# Side-chain substitutions in a nanobody against a bacterial PF04237 family protein

The target is a bacterial PF04237 family protein, or possibly one domain of it: MSDHISVPETILSKLRLICLDLPEAYEEQAWIGIRWCIKKKNFAHVLMLQNGYPPAYAKASGLEGIACLLTFRFSPKKMDVSRFKQYPFFKPVWWEDIIGLVIDDSIDWEELEVLLKESYCQLAPKKLAEMVEGS

The starting binder is a nanobody (VHH): EVQLVESGGGLVQAGGSLRLSCAASGFDFITLQDGWYRQAPGKQRVVVASISSEGGTYYPDSVKGRFTISRDNAKNTVYLQMNSLKPEDTAVYYCAKPTIRRGNLRDHWGQGTQVTVSS

The two are predicted to dock like this:
């Protein structure tokens, strides 16, 4: 049996509703967890942290226990806003334009939808981004 | 073009050892980490060892103490030393590298190498 747990289905279902509603977005199985992509660029990635694995995410989040982590694209200009420097947000070091979020029962799913649409629009071709912004 | 080639699999008696290699070519990117995974017939692919760019390692309990991941940067090769092998270790073993290139993340997987442990 697998020693590593999967993302809870309730969380995954909500992320799918948000991410797969975006034009030409698609899902792929990653080396860990699930990604959503537009034109071969990932705009969202969900995974489980468990017992310090994966180590890069444990370090970035400062967590070692079981946690559901989501990373997505985020404007470096917004990184200085105090709420985005605090739990449940964390900053992975491997990209300038990435942010992490610890998903738990207190998550504001309406706000997360806005953030994920912004992540998508940062990567999508102009015509597709305009469809999302102008809807 | 990035290529990962696994080698070192084969048939071995229980209690024996094997050393797997994952040779990488075409890499000029930052990799987040290196990992070894295995997949038995009808089961999900699962991690069995991981090493971060800073050298931190992870092993699930089922292999901890028996498996060791290492990296030789001069040869661009990642190894998995498997000791005290058991029949339940029988699987196809894959190496993988999630890489980062200018805002585009790609997972690179080898083709896999079969390990069969007989009782």
């Amino acid at each position: 049996m697998s020693d590593h747990i999967s993302v809870p289905e309730t969380i995954l279902s909500k992320l799918r509703l948000i991410c797969l509603d975006l034009p030409e977005a698609y899902e792929e199985q990653a080396w860990i967890g699930i990604r959503w992509c537009i034109k071969k660029k990932n705009f969202a990635h969900v995974l489980m942290l468990q017992n310090g694995y994966p180590p890069a995410y444990a370090k970035a989040s400062g967590l070692e226990g079981i946690a559901c982590l989501l990373t997505f694209r985020f404007s470096p200009k917004k990184m200085d806003v105090s709420r985005f420097k605090q739990y449940p947000f964390f900053k992975p070091v491997w990209w300038e334009d990435i942010i992490g979020l610890v998903i738990d029962d207190s998550i504001d799913w309406e706000e997360l939808e806005v953030l994920l649409k912004e992540s998508y629009c940062q990567l999508a071709p102009k015509k597709l981004a305009e469809m999302v912004e102008g809807s | 073009e990035v290529q990962l080639v696994e080698s070192g699999g084969g048939l071995v008696q229980a209690g024996g050892s094997l050393r797997l290699s994952c040779a990488a070519s075409g890499f000029d990117f930052i990799t987040l980490q290196d990992g070894w995974y295995r997949q038995a017939p009808g089961k999900q692919r699962v991690v069995v060892a991981s090493i971060s760019s800073e050298g931190g390692t992870y092993y699930p309990d089922s292999v901890k103490g028996r498996f060791t991941i290492s990296r030789d940067n001069a040869k661009n090769t990642v190894y998995l030393q498997m000791n005290s092998l058991k029949p339940e270790d029988t699987a196809v073993y894959y190496c993988a590298k999630p890489t980062i290139r200018r805002g585009n993340l790609r997972d690179h997987w080898g083709q896999g190498t079969q390990v069969t442990v007989s009782s």

Residues are numbered sequentially along each chain, not by an antibody scheme. Every structure here is computed rather than measured, and so is every gain, loss or tie.

The site consists largely of loops and their neighbours. On one side, the target presents Trp31, Trp94 and Trp95 among polar residues such as Arg35, Asn42 and Arg73. On the other, a loop carrying Tyr53 leads into a helix with Pro55, Ala56 and Lys59. In the starting model, the binder's CDR3 covers the tryptophan side, CDR2 lies along Tyr53 and the helix, and CDR1 reaches both.

## Round 1: Asp107 to Lys

Changing Asp107 to Lys in CDR3 gives a variant that scores far below the starting design. The aspartate rests against target Ala30 and Trp31, hydrogen bonds to the Trp31 backbone and forms a salt bridge with Arg35. With lysine, the model finds no reliable binding pose. The likely cause is that a hydrogen bond acceptor has given way to a positive charge beside an arginine.

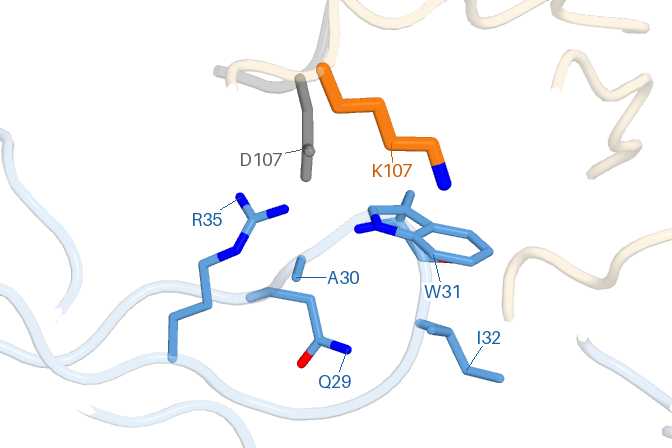
Asp107 to Lys, overlaid on the earlier pose near target Trp31 and Arg35, with the old side chain gray, the new one orange and target residues blue. In every panel, a dashed line is a polar contact in that particular model; some don't hold up in repeat predictions, and the text doesn't count them.

## Round 2: Glu54 to Asp and Leu105 to Gln

Together, Glu54 to Asp in CDR2 and Leu105 to Gln in CDR3 score below the start, which remains the running best. The shorter acid keeps the salt bridge to target Lys59 but loses the packing against it. Glutamine touches target Arg35 and Trp95 as leucine did, though an amide may suit an indole face less well. Either substitution could account for the drop.

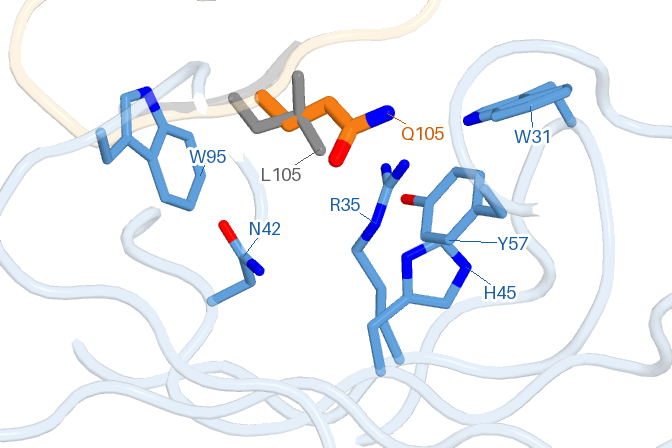
Leu105 to Gln, with target Trp31, Arg35, Asn42 and Trp95.

## Round 3: Glu54 to Trp and Gly103 to Phe

The variant with Glu54 to Trp and Gly103 to Phe scores far below the running best. Glu54 had paired with target Lys59, and the backbone of Gly103 in CDR3 had hydrogen bonded to target Arg73. The new complex is too uncertain to read. Tryptophan cannot form the salt bridge, and phenylalanine may disfavor a loop shape open to glycine, but these effects cannot be separated.

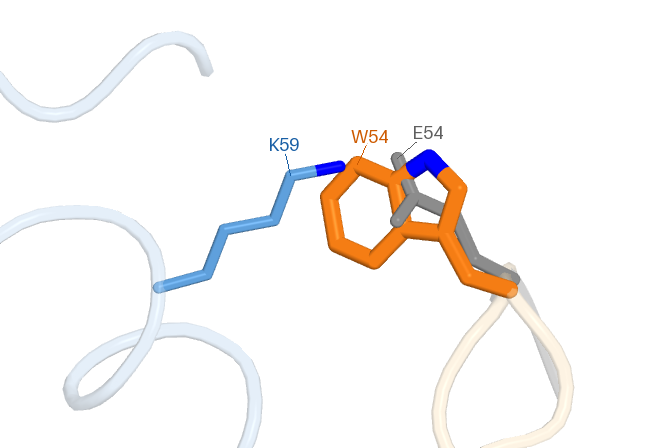
Glu54 to Trp beside target Lys59, overlaid on the earlier pose.

## Round 4: Tyr58 to Ser

Tyr58 to Ser, in CDR2, scores below the running best. The binder's tyrosine lies against target Tyr53, and the serine variant has no dependable placement. Serine keeps a hydroxyl but offers little surface, so the missing ring is probably what matters.

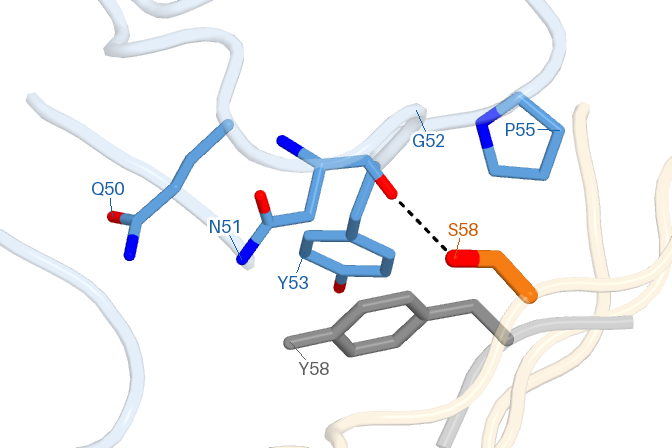
Tyr58 to Ser, with target Asn51, Gly52 and Tyr53.

## Round 5: Ser50 to Val and Gly103 to Leu

With Ser50 to Val in CDR2 and Gly103 to Leu in CDR3, the design scores far below the running best. Ser50 had sat against target Tyr53, while Gly103 made its backbone bond to target Arg73. Both small residues become larger and hydrophobic, and without a trustworthy pose this round alone cannot say which costs more.

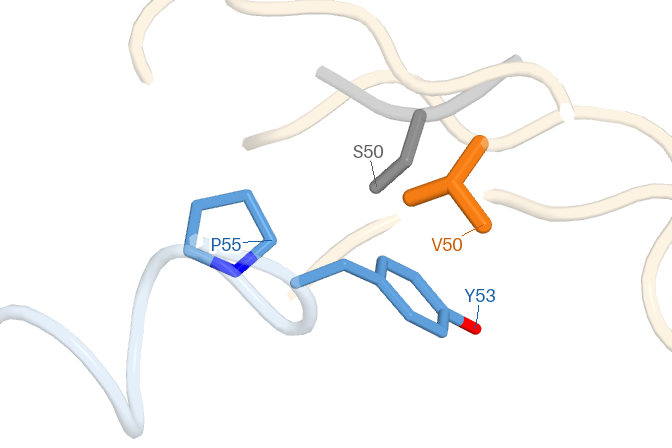
Ser50 to Val in the double variant, with target Tyr53 and Pro55.

## Round 6: Leu105 to Gly

Leu105 to Gly scores below the running best. It removes the side chain that lay against target Arg35 and Trp95, and the binding geometry becomes uncertain. Lost hydrophobic contact and a more flexible CDR3 are both plausible reasons.

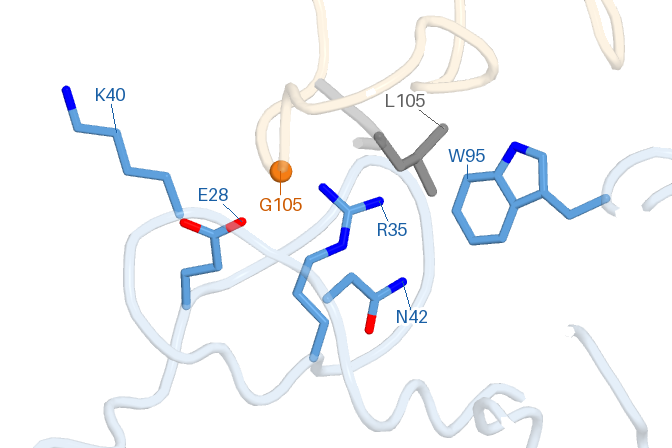
Leu105 to Gly, with target Arg35, Asn42 and Trp95.

## Round 7: Ser50 to Phe and Pro98 to Phe

Combining Ser50 to Phe with Pro98 to Phe scores far below the running best. Ser50 had contacted target Tyr53, and Pro98, near the start of CDR3, target Trp31. Aromatic rings often pair well, but only where there is room. Crowding at either position is a reasonable guess, though no convincing pose is available to check it.

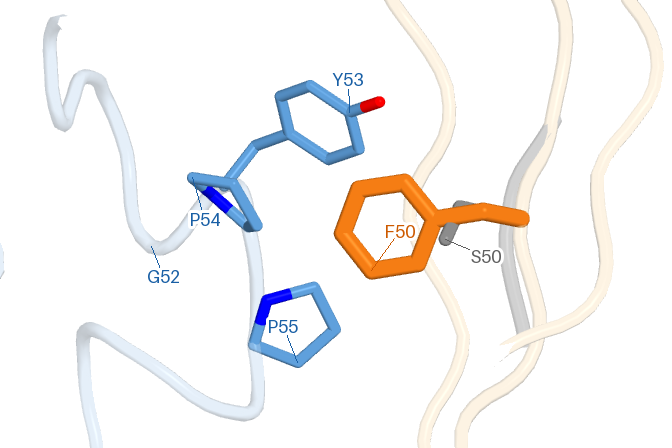
Ser50 to Phe, overlaid on the earlier pose near target Tyr53, Pro54 and Pro55.

## Round 8: Ser50 to Val

On its own, Ser50 to Val scores below the running best. The model cannot place this variant with confidence, but the spot beside target Tyr53 seems to prefer a small polar residue. The drop is milder than in round 5, which suggests that Gly103 to Leu added a penalty there.

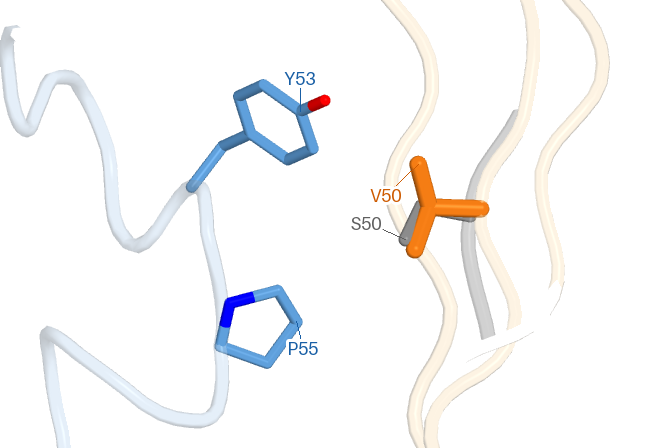
Ser50 to Val alone, with target Tyr53 and Pro55.

## Round 9: Asp107 to Arg

Asp107 to Arg scores far below the running best. As with lysine, no reliable pose emerges. Arginine can neither pair with target Arg35 as an acid does nor accept a side-chain hydrogen bond from the Trp31 backbone. Both charge reversals point to a site that disfavors a cation.

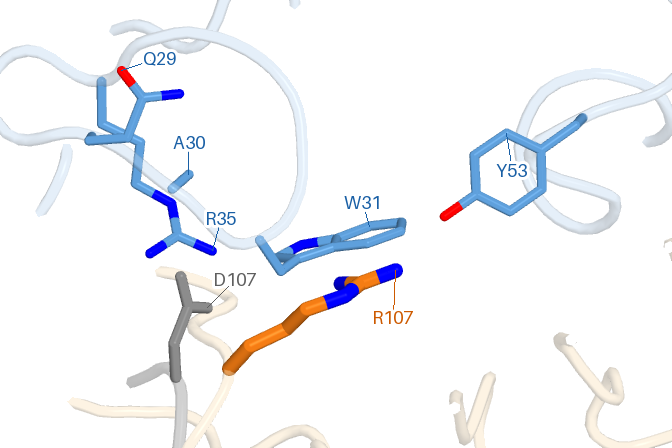
Asp107 to Arg, overlaid on the earlier pose near target Ala30, Trp31 and Arg35.

## Round 10: Glu54 to Thr

Swapping Glu54 to Thr leaves the design scoring below the running best. The pose is unsettled, but a short, neutral threonine cannot reproduce the salt bridge to target Lys59. Read with rounds 2 and 3, this suggests that both charge and reach may count here.

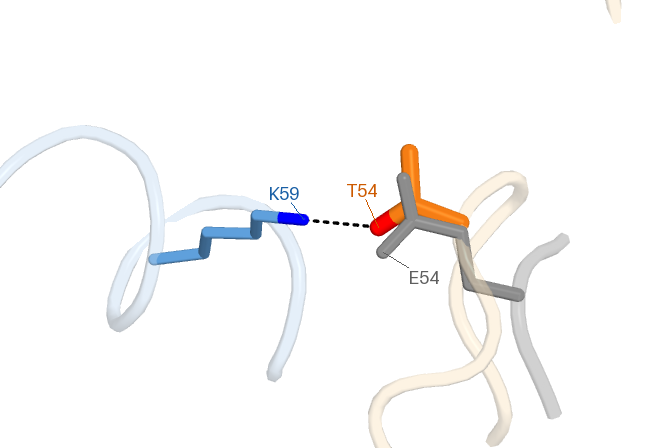
Glu54 to Thr, with target Lys59.

## Round 11: Ser52 to Leu

Ser52 to Leu, in CDR2, scores far above the start and becomes the running best. Serine touched only target Pro55, whereas leucine also reaches Ala56. Nearby, binder Gln33 and Ser50 gain contact with Pro55, and Gln33 hydrogen bonds to the Ala56 backbone. The gain plausibly comes from a closer fit around the nonpolar start of this helix.

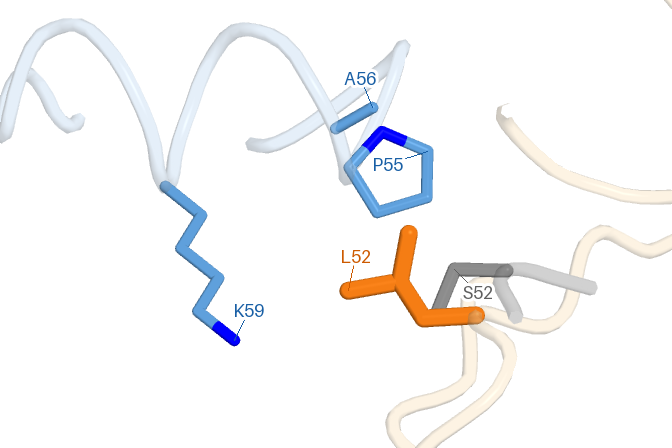
Ser52 to Leu, with target Pro55, Ala56 and Lys59.

## Round 12: Leu52 to Ser and Pro98 to Val

Returning Leu52 to Ser while changing Pro98 to Val scores far above the running best, and both substitutions carry forward. This design differs from the start only by Val98, so valine accounts for its advantage over the start. Leucine at 52 is untested alongside it.

Valine lies against target Trp31, just as proline did. Ser52 now reaches both target Pro55 and Ala56. Binder Glu54 gains packing with target Lys59 and binder Tyr58 with target Asn51, while binder Leu32 loses target Tyr57. The local contacts do not explain so large a gain. Releasing proline's backbone constraint may let CDR3 settle better.

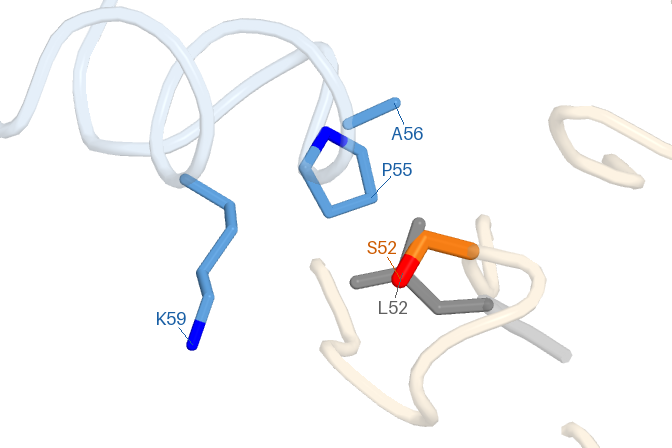
Leu52 to Ser, with target Pro55, Ala56 and Lys59.

## Round 13: Gln33 to Glu

Gln33 to Glu, in CDR1, scores above the running best and is kept. Glutamine leaned on target Trp31, while glutamate sits against Pro54 and Pro55 and hydrogen bonds to the Ala56 backbone. The first turn of a helix exposes backbone NH groups that suit a carboxylate, which may explain the gain.

CDR3 also trades hydrogen bonds. The Arg101 backbone picks up target Trp95, Gly103 switches from target Arg73 to the Asn42 backbone, and binder Asn104 gives up its bonds to Asn42 and Arg73.

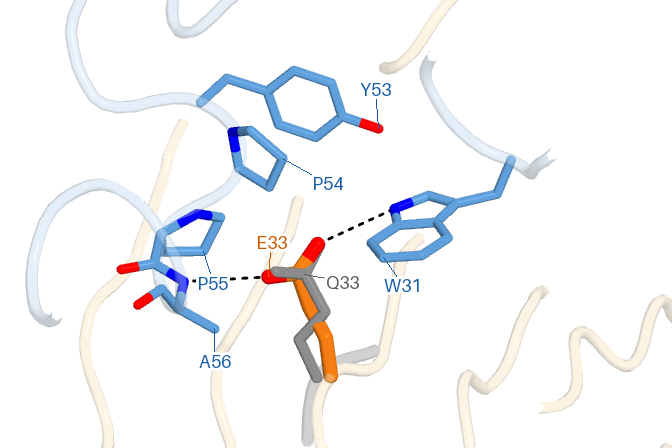
Gln33 to Glu, with target Trp31, Pro54, Pro55 and Ala56.

## Round 14: Ser50 to Trp

With Ser50 to Trp, the design scores below the running best. Tryptophan keeps serine's contacts with target Tyr53 and Pro55 and adds Trp31, whose backbone also gains a hydrogen bond from binder Tyr37. However, binder Glu33 shifts its packing from target Pro54 to Ala56, and CDR3 loses the two backbone bonds gained in round 13 as Gly103 returns to target Arg73. Extra bulk at 50 appears to disturb the wider fit, consistent with the valine and phenylalanine variants.

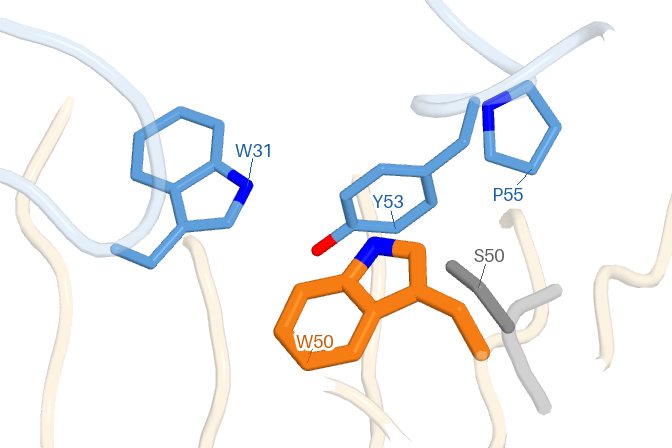
Ser50 to Trp, with target Trp31, Tyr53 and Pro55.

## Round 15: Tyr58 to Leu and Leu105 to Trp

The pairing of Tyr58 to Leu and Leu105 to Trp scores far below the running best. Leu58 keeps target Gly52 and Tyr53 but loses Asn51. Trp105 retains target Trp95 and the backbone bond to Asn42, and exchanges Trp31 for Arg73, Trp94 and Ile98.

Binder Glu33 loses its bond to target Ala56, and the CDR3 backbone bonds change as in round 14. The indole may be displacing the loop, but neither substitution is tested alone.

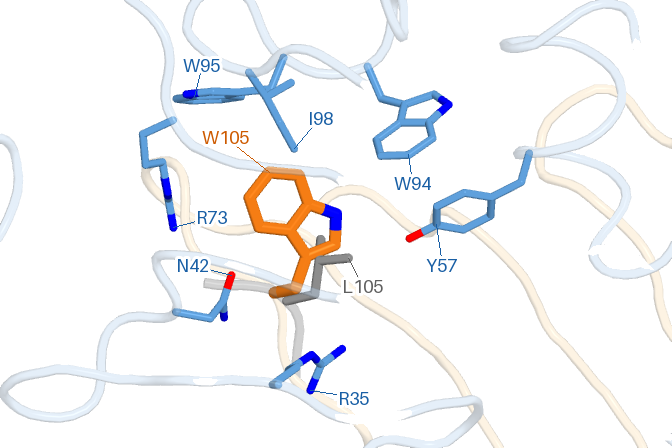
Leu105 to Trp, with target Asn42, Arg73, Trp94, Trp95 and Ile98.

## Round 16: Val98 to Thr

Val98 to Thr scores about level with the running best, so valine stays. Threonine rests against target Trp31 as valine does, and framework Tyr37 gains packing with target Tyr53. Valine and threonine are both compact and beta-branched, suggesting that shape matters more here than strict hydrophobicity.

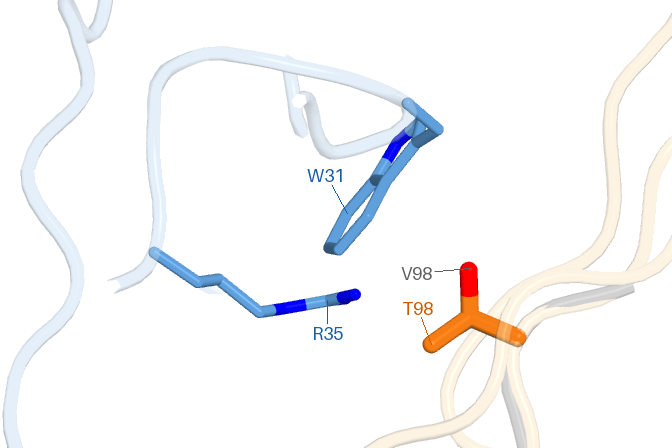
Val98 to Thr, with target Trp31 and Arg35.

## The resulting design

The best design overall comes from round 13. It carries Gln33 to Glu and Pro98 to Val, scores far above the start and has a confidently predicted interface.

Its sequence is: EVQLVESGGGLVQAGGSLRLSCAASGFDFITLEDGWYRQAPGKQRVVVASISSEGGTYYPDSVKGRFTISRDNAKNTVYLQMNSLKPEDTAVYYCAKVTIRRGNLRDHWGQGTQVTVSS

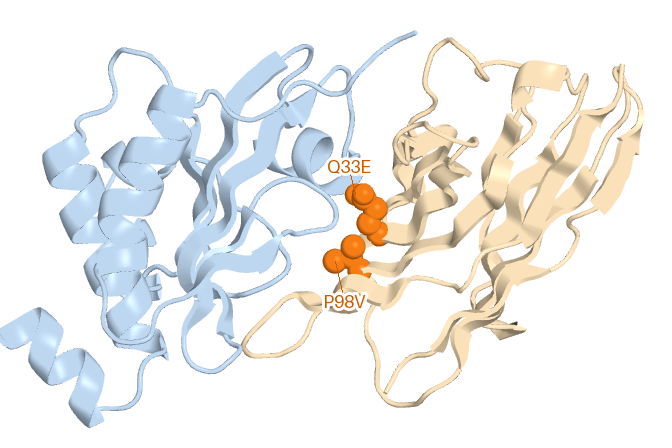
The whole complex, with the target pale blue, the binder pale orange and the substituted Glu33 and Val98 side chains as orange spheres.

## What this target wants from a binder

Around the target's tryptophans, the predictions favor moderately sized side chains: valine or threonine at binder position 98 against Trp31, and leucine at 105 against Trp31 and Trp95. Binder Leu32, Ile100 and Trp109 also cover this patch, though none is varied. Aspartate at 107 suits target Arg35 and the Trp31 backbone, and glycine is favored at 103, where CDR3 hydrogen bonds through its main chain.

Along the target's Tyr53 loop and helix, the predictions favor glutamate at binder position 33 for the Ala56 backbone, serine at 50, glutamate at 54 beside Lys59, and tyrosine at 58 against Tyr53. Leucine at 52 helps with Pro98 present, but serine reaches the same target residues once Val98 is in place.

For predicted binding, the clearest thing to avoid is a positive charge at 107. Larger residues at 50 are also disfavored, as are threonine at 54, stripping the side chain at 58 or 105, and probably bulk at 103. A side chain that touches more of this target does not necessarily score higher, so check whether the surrounding hydrogen bonds survive.